A minibinder for a Saccharopolyspora anti-sigma factor antagonist

A loop phenylalanine stands out on this target, an anti-sigma factor antagonist from Saccharopolyspora. It shares the site with a charged loop and a helical surface rich in alanine, valine and leucine.

Target sequence: MVVRVGGDLDCRTAPDLQELLTTRLSSMADTVVLDLSGLQFIGVAGLEVLVRARRQAGSRGIGLRLVGGEARCLRRALLAADLTDSFPCCATLQEALATVSGRTRELRAVG

The starting binder, 65 residues long: MKEKIKEIIRKILKSDAEFELLGEKESIEDDKRYFFFLPYDGGKRKLLEIQLNNKDELIKHIIME

Structure prediction before any mutation:
Amino acid sequence: MVVRVGGDLDCRTAPDLQELLTTRLSSMADTVVLDLSGLQFIGVAGLEVLVRARRQAGSRGIGLRLVGGEARCLRRALLAADLTDSFPCCATLQEALATVSGRTRELRAVG
Amino acid sequence: MKEKIKEIIRKILKSDAEFELLGEKESIEDDKRYFFFLPYDGGKRKLLEIQLNNKDELIKHIIME
């Protein structure tokens, strides 16, 4: 299961991502891949979505993989929030998919 | 510019803390400028997002602790 986010993750767009992730992390999915490699901006609202998603995935036993790639804004935000250990990021979508056994069929785009 | 933003941040945080700019963007669609900061407040880790209009007036802010 792949959710792709491009552009900005701010207070206008964060609710849409929150709703999508809440739904996907309530399913019987083995792992959700959140592709943030196209992200241009992330603020507090966006970080809160990631934190909530991490918590929900943990409570459900669902894997949550992040693809950060070249998104410097994401790396800086995670470091500033002291969340780098909570959100280890793959450099590429291919790398993230290689660590996910058996689940490669659906792609979703946000933004 | 920088001094105006510092005054806004000081009023929000009620402190004269230093801060680091983590991200900045301009939204043409709603004519807003977004700023994301890491204040150096010594003890607690806080993150601050502010939204300004094109006259550098505060529209909204969000704090994450």

All structures and outcomes here are computed predictions, with nothing measured in a lab.

At the start, the binder's first strand runs past target Arg76 and reaches Asp8, Asp10 and Phe41. Its second strand also meets target Phe41, while the third and fourth cover the helical surface around target Val44 and Ala80. Each variant is built on the current lead, the best design so far, and compared with it.

Q: What's the binding verdict on Lys25Leu+Gln51Met?

A: Unfavorable: weaker predicted binding. Binder Lys25, on the first strand, lies against target Phe41 and forms salt bridges with Asp8 and Asp10, while Gln51, on the third, grazes target Cys11. The variant cannot be placed reliably. Losing the positive charge is a plausible cause, though neither mutation is tested alone.

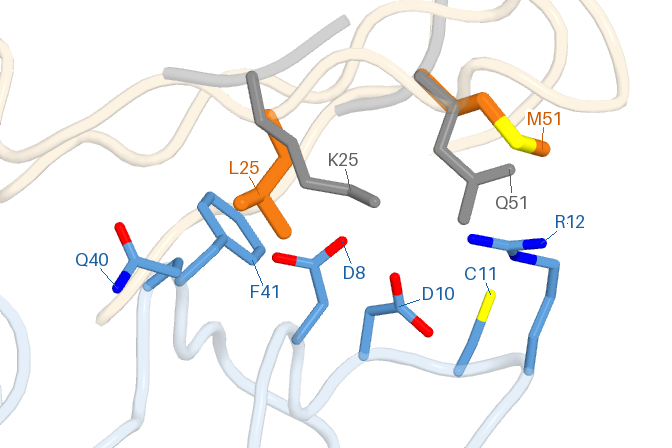
Lys25Leu+Gln51Met overlaid on the earlier pose, with old side chains gray, new ones orange, and target residues including Asp8, Asp10, Cys11 and Phe41 blue. Here and below, any dashes link polar atoms that lie close in one sampled model; a bond that most other predictions lack is treated as absent in the text.

Q: Before Glu20Trp+Ser27Asp+Leu47Met goes on the order sheet, does it hurt binding?

A: Yes, predicted binding suffers badly. On the first strand, binder Glu20 pairs with target Arg76 and Ser27 brushes target Arg12. Binder Leu47, on the third, covers target Ala80 and Ala81. No dependable pose emerges, and the damage cannot be assigned to one mutation.

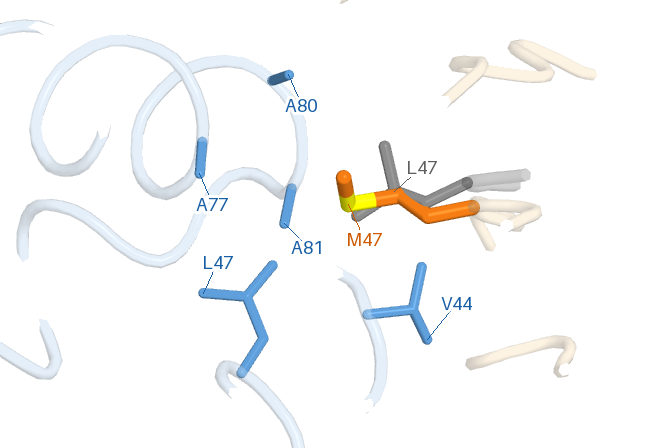
Binder Leu47Met with target Val44, Leu47, Ala77, Ala80 and Ala81.

Q: Should Leu22Val+Ser27Asp bind worse than the current lead?

A: No, it should bind better, and it becomes the lead. On the first strand, Val22 keeps leucine's backbone hydrogen bond to target Arg76 and its contact with Ala80, and adds packing against Arg76. Binder Asp27 gains a salt bridge to target Arg12, despite the like charge of Asp8 nearby. Either the new charge pair or valine's taste for strands could help.

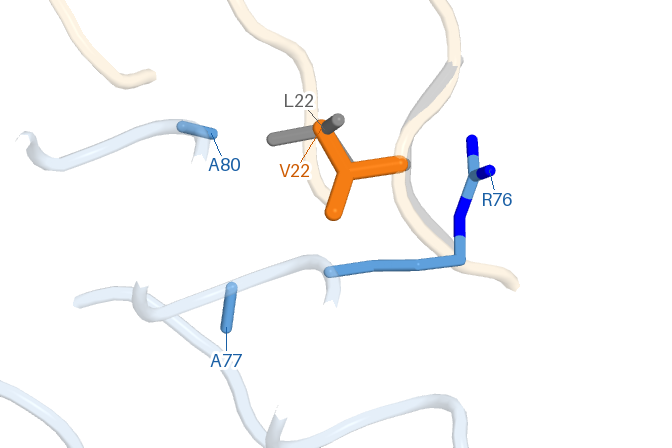
Leu22Val with target Arg76, Ala77 and Ala80.

Q: What's the verdict on Ile28Lys+Phe36Leu?

A: Favorable: stronger predicted binding, and both are kept. Binder loop position 28 has no lasting target contact either way. Phe36, on the second strand, no longer holds its starting contacts in the current lead, and Leu36 lightly touches target Ile42, Val44 and Ala77. Binder Val22 gains target Ala77 and Lys25 regains its bridge to Asp10, so the smaller side chain may let the sheet settle.

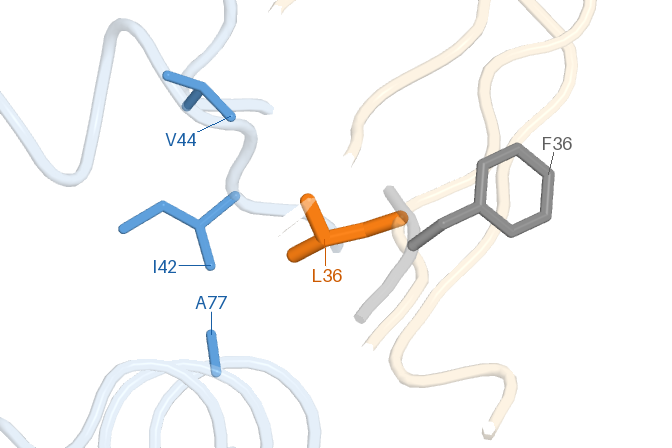
Phe36Leu with target Ile42, Val44 and Ala77.

Q: Does Leu38Phe+Glu49Asp hurt binding?

A: Yes, modelled binding falls sharply. Binder Leu38, on the second strand, rests on target Ala80, a contact phenylalanine loses. On the third strand, Asp49 keeps glutamate's hydrogen bond to the target Val44 backbone and adds packing against Gly43 and Val44. Binder Lys25 loses its bridge to target Asp10, suggesting that the bulkier ring or shorter acid shifts the sheet.

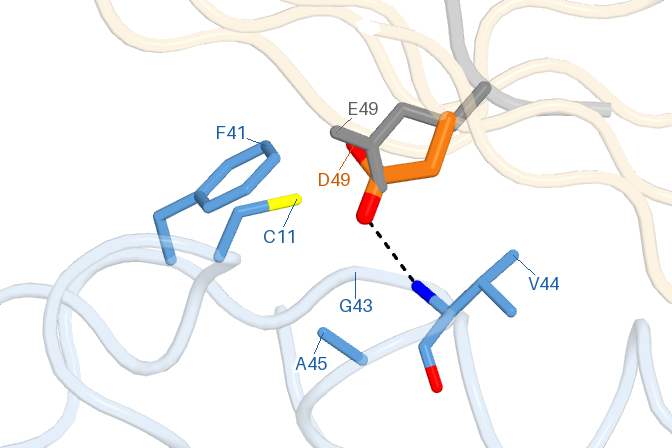
Glu49Asp with target Phe41, Gly43, Val44 and Ala45.

Q: Should Lys25Ala bind worse than the current lead?

A: Yes, it should bind far worse, and its pose is uncertain. Alanine cannot form lysine's salt bridges to target Asp8 and Asp10, and offers Phe41 much less surface. This lone mutation ties the loss to binder position 25.

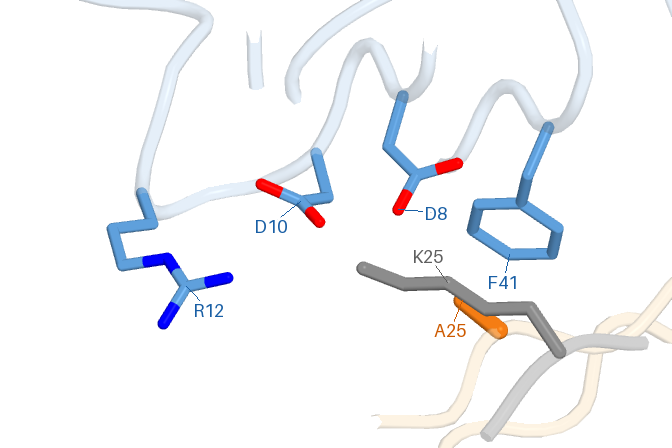
Lys25Ala overlaid on the earlier pose, with target Asp8, Asp10, Arg12 and Phe41.

Q: What's the binding verdict on Glu20Pro+Val22Ala?

A: Unfavorable: much weaker predicted binding, with no trustworthy pose. Binder Glu20 now only skims target Arg76, but Val22 hydrogen-bonds to it and nestles against Ala77 and Ala80. Proline may distort the strand, and alanine may leave the packing incomplete.

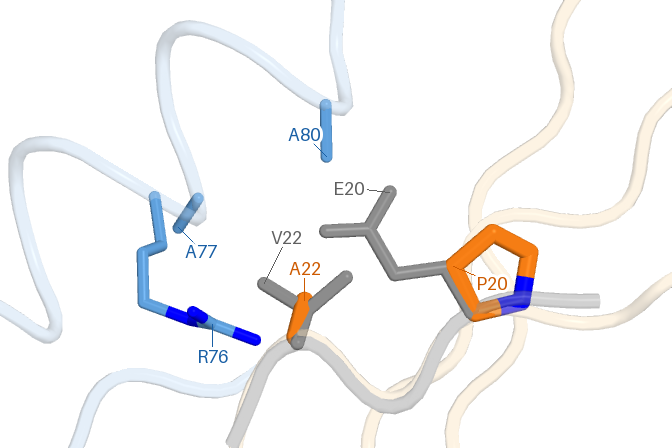
Glu20Pro+Val22Ala with target Arg76, Ala77 and Ala80.

Q: Before I order Asp27Thr+Tyr34Arg, does it hurt binding?

A: Yes, predicted binding suffers. Binder Thr27 trades the salt bridge with target Arg12 for a hydrogen bond to Asp8. On the second strand, Tyr34 lies against target Asp10 and Phe41. Arginine keeps the Phe41 contact and pairs with Asp10, but sits near the positive Arg12. Binder Lys25 loses its own bridge to Asp10, perhaps through competition.

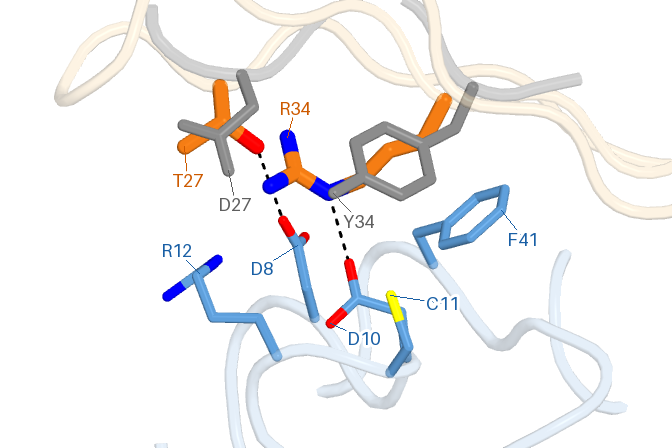
Asp27Thr+Tyr34Arg with target Asp8, Asp10, Arg12 and Phe41.

Q: Should Lys25Phe+Asp27Gly+Tyr34Phe bind worse than the current lead?

A: Yes, it is expected to bind far worse. The binder loses the charges that pair with target Asp8, Asp10 and Arg12, along with the hydroxyl of the tyrosine beside Asp10 and Phe41. Glycine may also loosen the strand, but without a reliable pose these causes remain inferences.

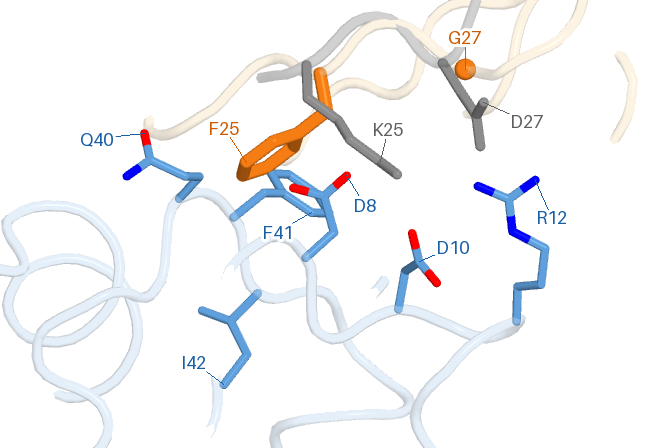
Lys25Phe+Asp27Gly overlaid on the earlier pose, with target Asp8, Asp10, Arg12 and Phe41.

Q: What's the verdict on Lys25Met+Asp27Tyr?

A: Unfavorable: much weaker computed binding, and no settled placement. Methionine resembles lysine in shape but offers no charge to target Asp8 and Asp10, and tyrosine cannot replace the salt bridge to Arg12. Bulk seems a poor substitute for charge along this loop.

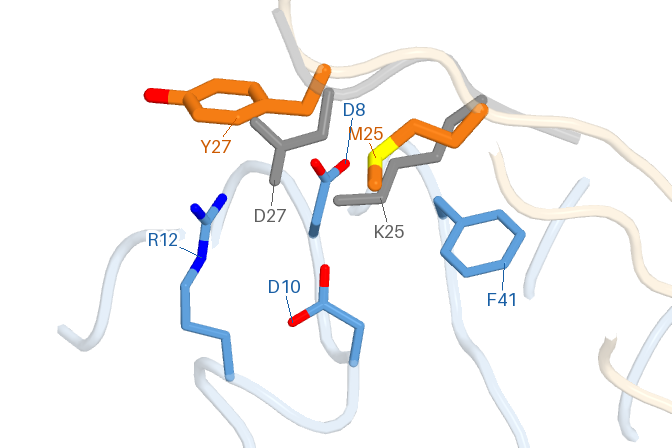
Lys25Met+Asp27Tyr overlaid on the earlier pose, with target Asp8, Asp10, Arg12 and Phe41.

Q: Does Glu24Phe+Leu36Tyr hurt binding?

A: Yes, predicted binding suffers greatly. Binder Glu24, on the first strand, only grazes target Phe41, as Leu36 does target Ile42, Val44 and Ala77. Such light contacts do not explain the loss. The new rings might crowd the interface, but the pose is too uncertain to tell.

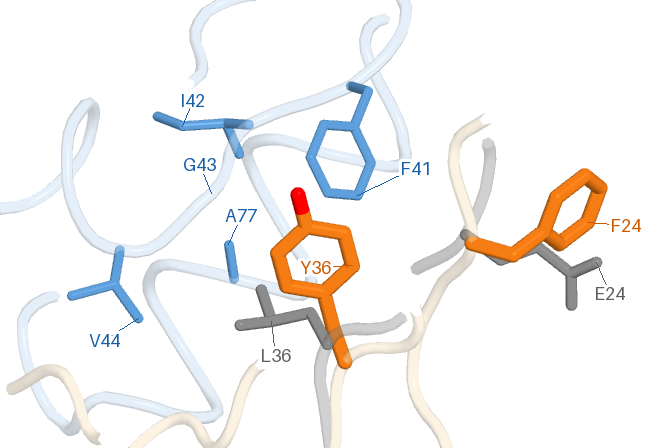
Glu24Phe+Leu36Tyr overlaid on the earlier pose, with target Phe41, Ile42, Val44 and Ala77.

Q: Should Lys25Asn bind worse than the current lead?

A: Yes, it should bind worse. Binder Asn25 still leans on target Phe41 and hydrogen-bonds to Asp8, but the salt bridges to Asp8 and Asp10 are gone. A neutral polar group apparently does only part of lysine's job.

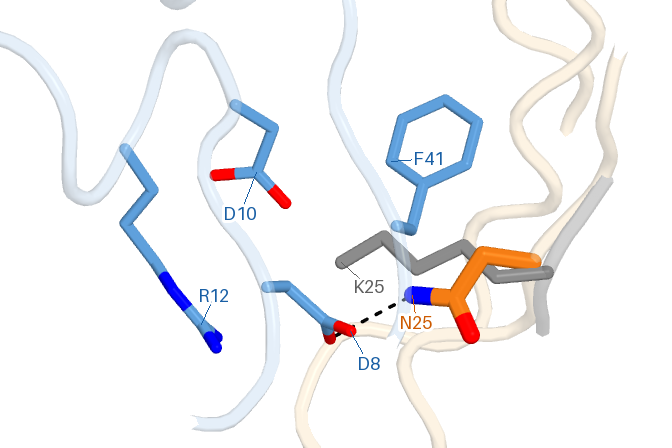
Lys25Asn with target Asp8, Asp10, Arg12 and Phe41.

Q: What's the binding verdict on Ile62Leu?

A: Favorable: stronger predicted binding, making this the current lead. Both side chains sit against target Val44 from the binder's fourth strand. Leucine's branching may fit better, though the contacts show no clear reason, and binder Val22 even loses touch with target Ala77.

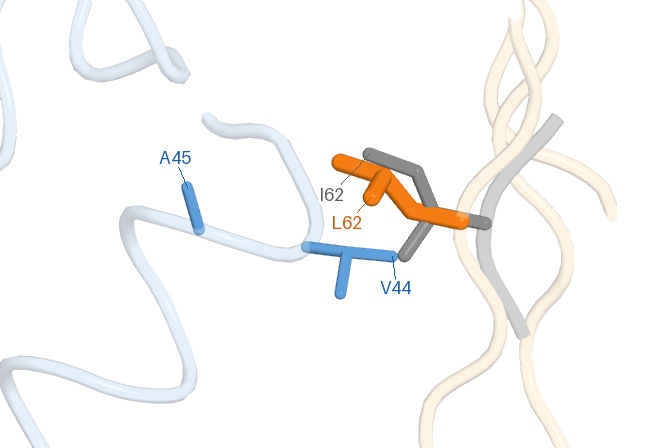
Ile62Leu with target Val44 and Ala45.

Q: Before Arg10Lys+Lys25Ala goes on the order sheet, does it hurt binding?

A: Yes, modelled binding drops steeply, leaving no credible pose. Binder Arg10, in the first helix, has no stable contact with the target, and lysine preserves its charge. The likelier cause is the loss of Lys25's bridges to target Asp8 and Asp10.

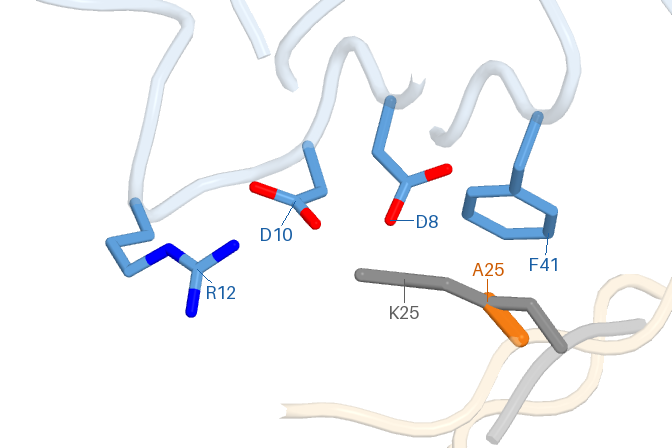
Lys25Ala overlaid on the earlier pose, with target Asp8, Asp10, Arg12 and Phe41.

Q: Should Lys25Ala+Lys32Ile bind worse than the current lead?

A: Yes, it should bind far worse, and its placement is unresolved. Binder Lys32, on the second strand, does not steadily engage the target, so suspicion again falls on removing the charge that faces target Asp8 and Asp10.

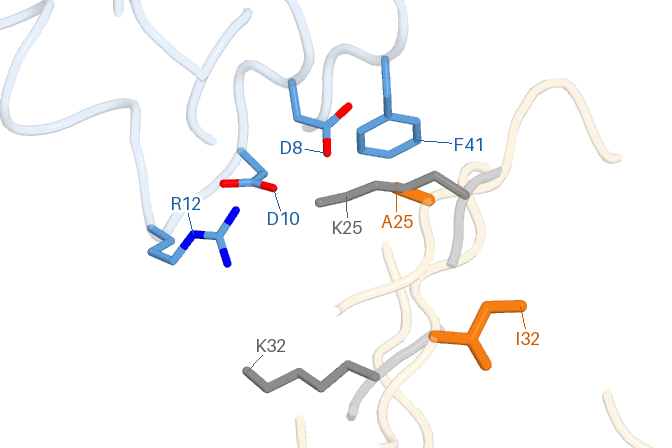
Lys25Ala+Lys32Ile overlaid on the earlier pose, with target Asp8, Asp10, Arg12 and Phe41.

Q: What's the verdict on Leu21Arg+Glu29Asn?

A: Unfavorable: weaker predicted binding. Binder position 21, on the first strand, keeps its backbone hydrogen bond to target Arg76, while loop position 29 loses a faint contact with target Arg12. Elsewhere, binder Arg33 pairs with target Asp8 and Asp10, as binder Lys25, Asp27 and Tyr34 lose their holds on Asp10, Arg12 and Phe41, respectively. That rearrangement may cost more than it returns.

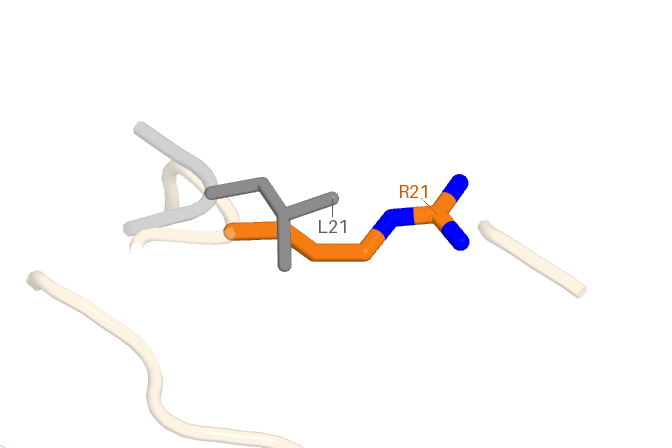
Leu21Arg, with no target residue near enough to draw.

Q: Does Lys25Ala alone hurt binding, now that the lead carries Leu62?

A: Yes, predicted binding suffers, though less drastically than in the earlier alanine variants. Binder Ala25 still touches target Phe41 but forms no salt bridges to Asp8 or Asp10. Gains elsewhere, including a bridge from binder Glu20 to target Arg76, apparently fail to compensate.

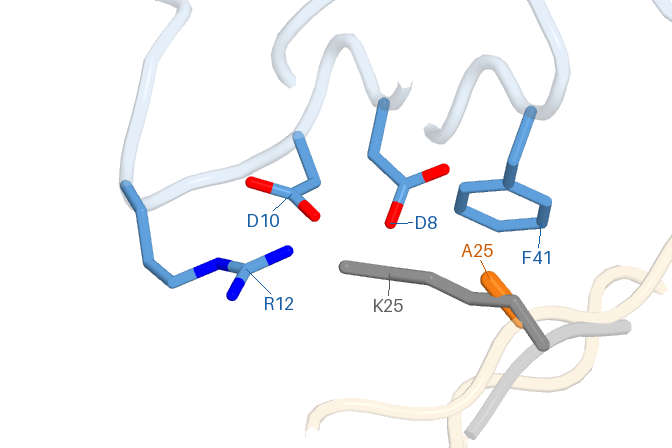
Lys25Ala with target Asp8, Asp10, Arg12 and Phe41.

Q: Should Glu26Tyr+Pro39Val+Gln51His bind worse than the current lead?

A: No, it should bind better, and all three are kept. Binder positions 26 and 39, on the first and second strands, have no lasting target contact before or after, and His51 grazes target Cys11 as glutamine does. Binder Arg45 gains a hydrogen bond to the target Leu79 backbone but loses packing against Ala81 and Asp82, and binder Glu49 loses packing against Val44. Tyrosine and valine may steady the strands, but the contacts leave the gain unexplained.

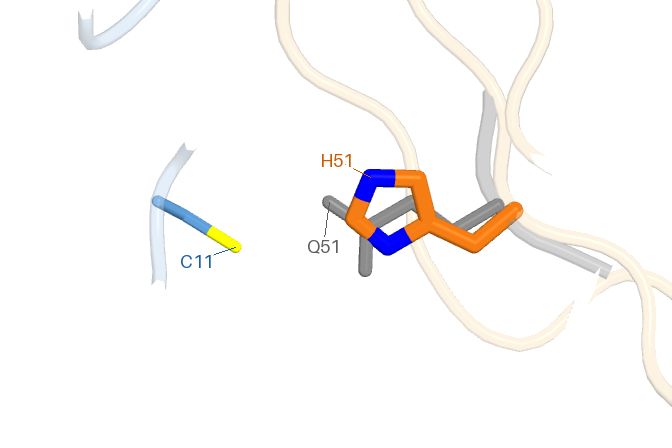
Gln51His with target Cys11.

This last variant is the best design overall. It carries Leu22Val+Glu26Tyr+Ser27Asp+Ile28Lys+Phe36Leu+Pro39Val+Gln51His+Ile62Leu, has a confidently modelled interface, and is predicted to bind far better than the start.

Final sequence: MKEKIKEIIRKILKSDAEFELVGEKYDKEDDKRYFLFLVYDGGKRKLLEIHLNNKDELIKHLIME

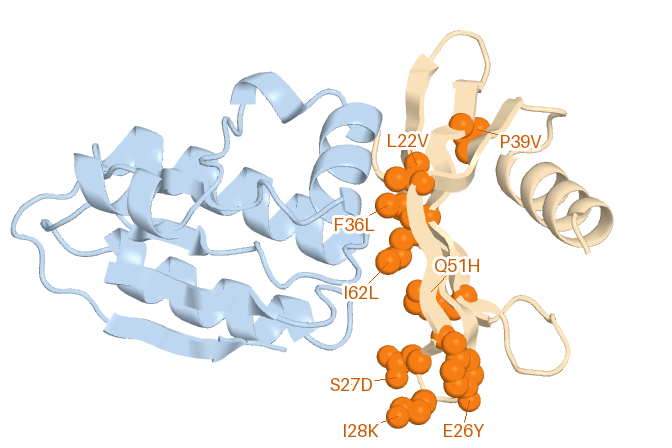
The final complex, with the target pale blue, the binder pale orange, and side chains that differ from the start as orange spheres.

The predictions favor a binder that matches the target's charged loop. The clearest case is lysine at binder position 25, bridging target Asp8 and Asp10 while lying against Phe41: every variant that replaces it fares worse. In the best design, binder Asp27 and Asp30 also pair with target Arg12, and Tyr34 covers target Asp10 and Phe41, although none of these is tested alone.

Against the helices, the predictions favor medium-sized nonpolar side chains: binder Val22, Leu38 and Leu47 around target Ala80, and binder Leu62 and Met64 on target Val44. Hydrogen bonds frame this patch, running from the backbone at binder positions 21 and 22 to target Arg76, and from binder Arg45 and Glu49 to the target's backbone.

The main thing to avoid is a neutral residue at binder position 25. Evidence from combined mutations also argues, less firmly, against aromatic rings at 36 or 38, proline at 20 with alanine at 22, a shorter acid at 49, arginine at 34, and giving up the negative charge at 27.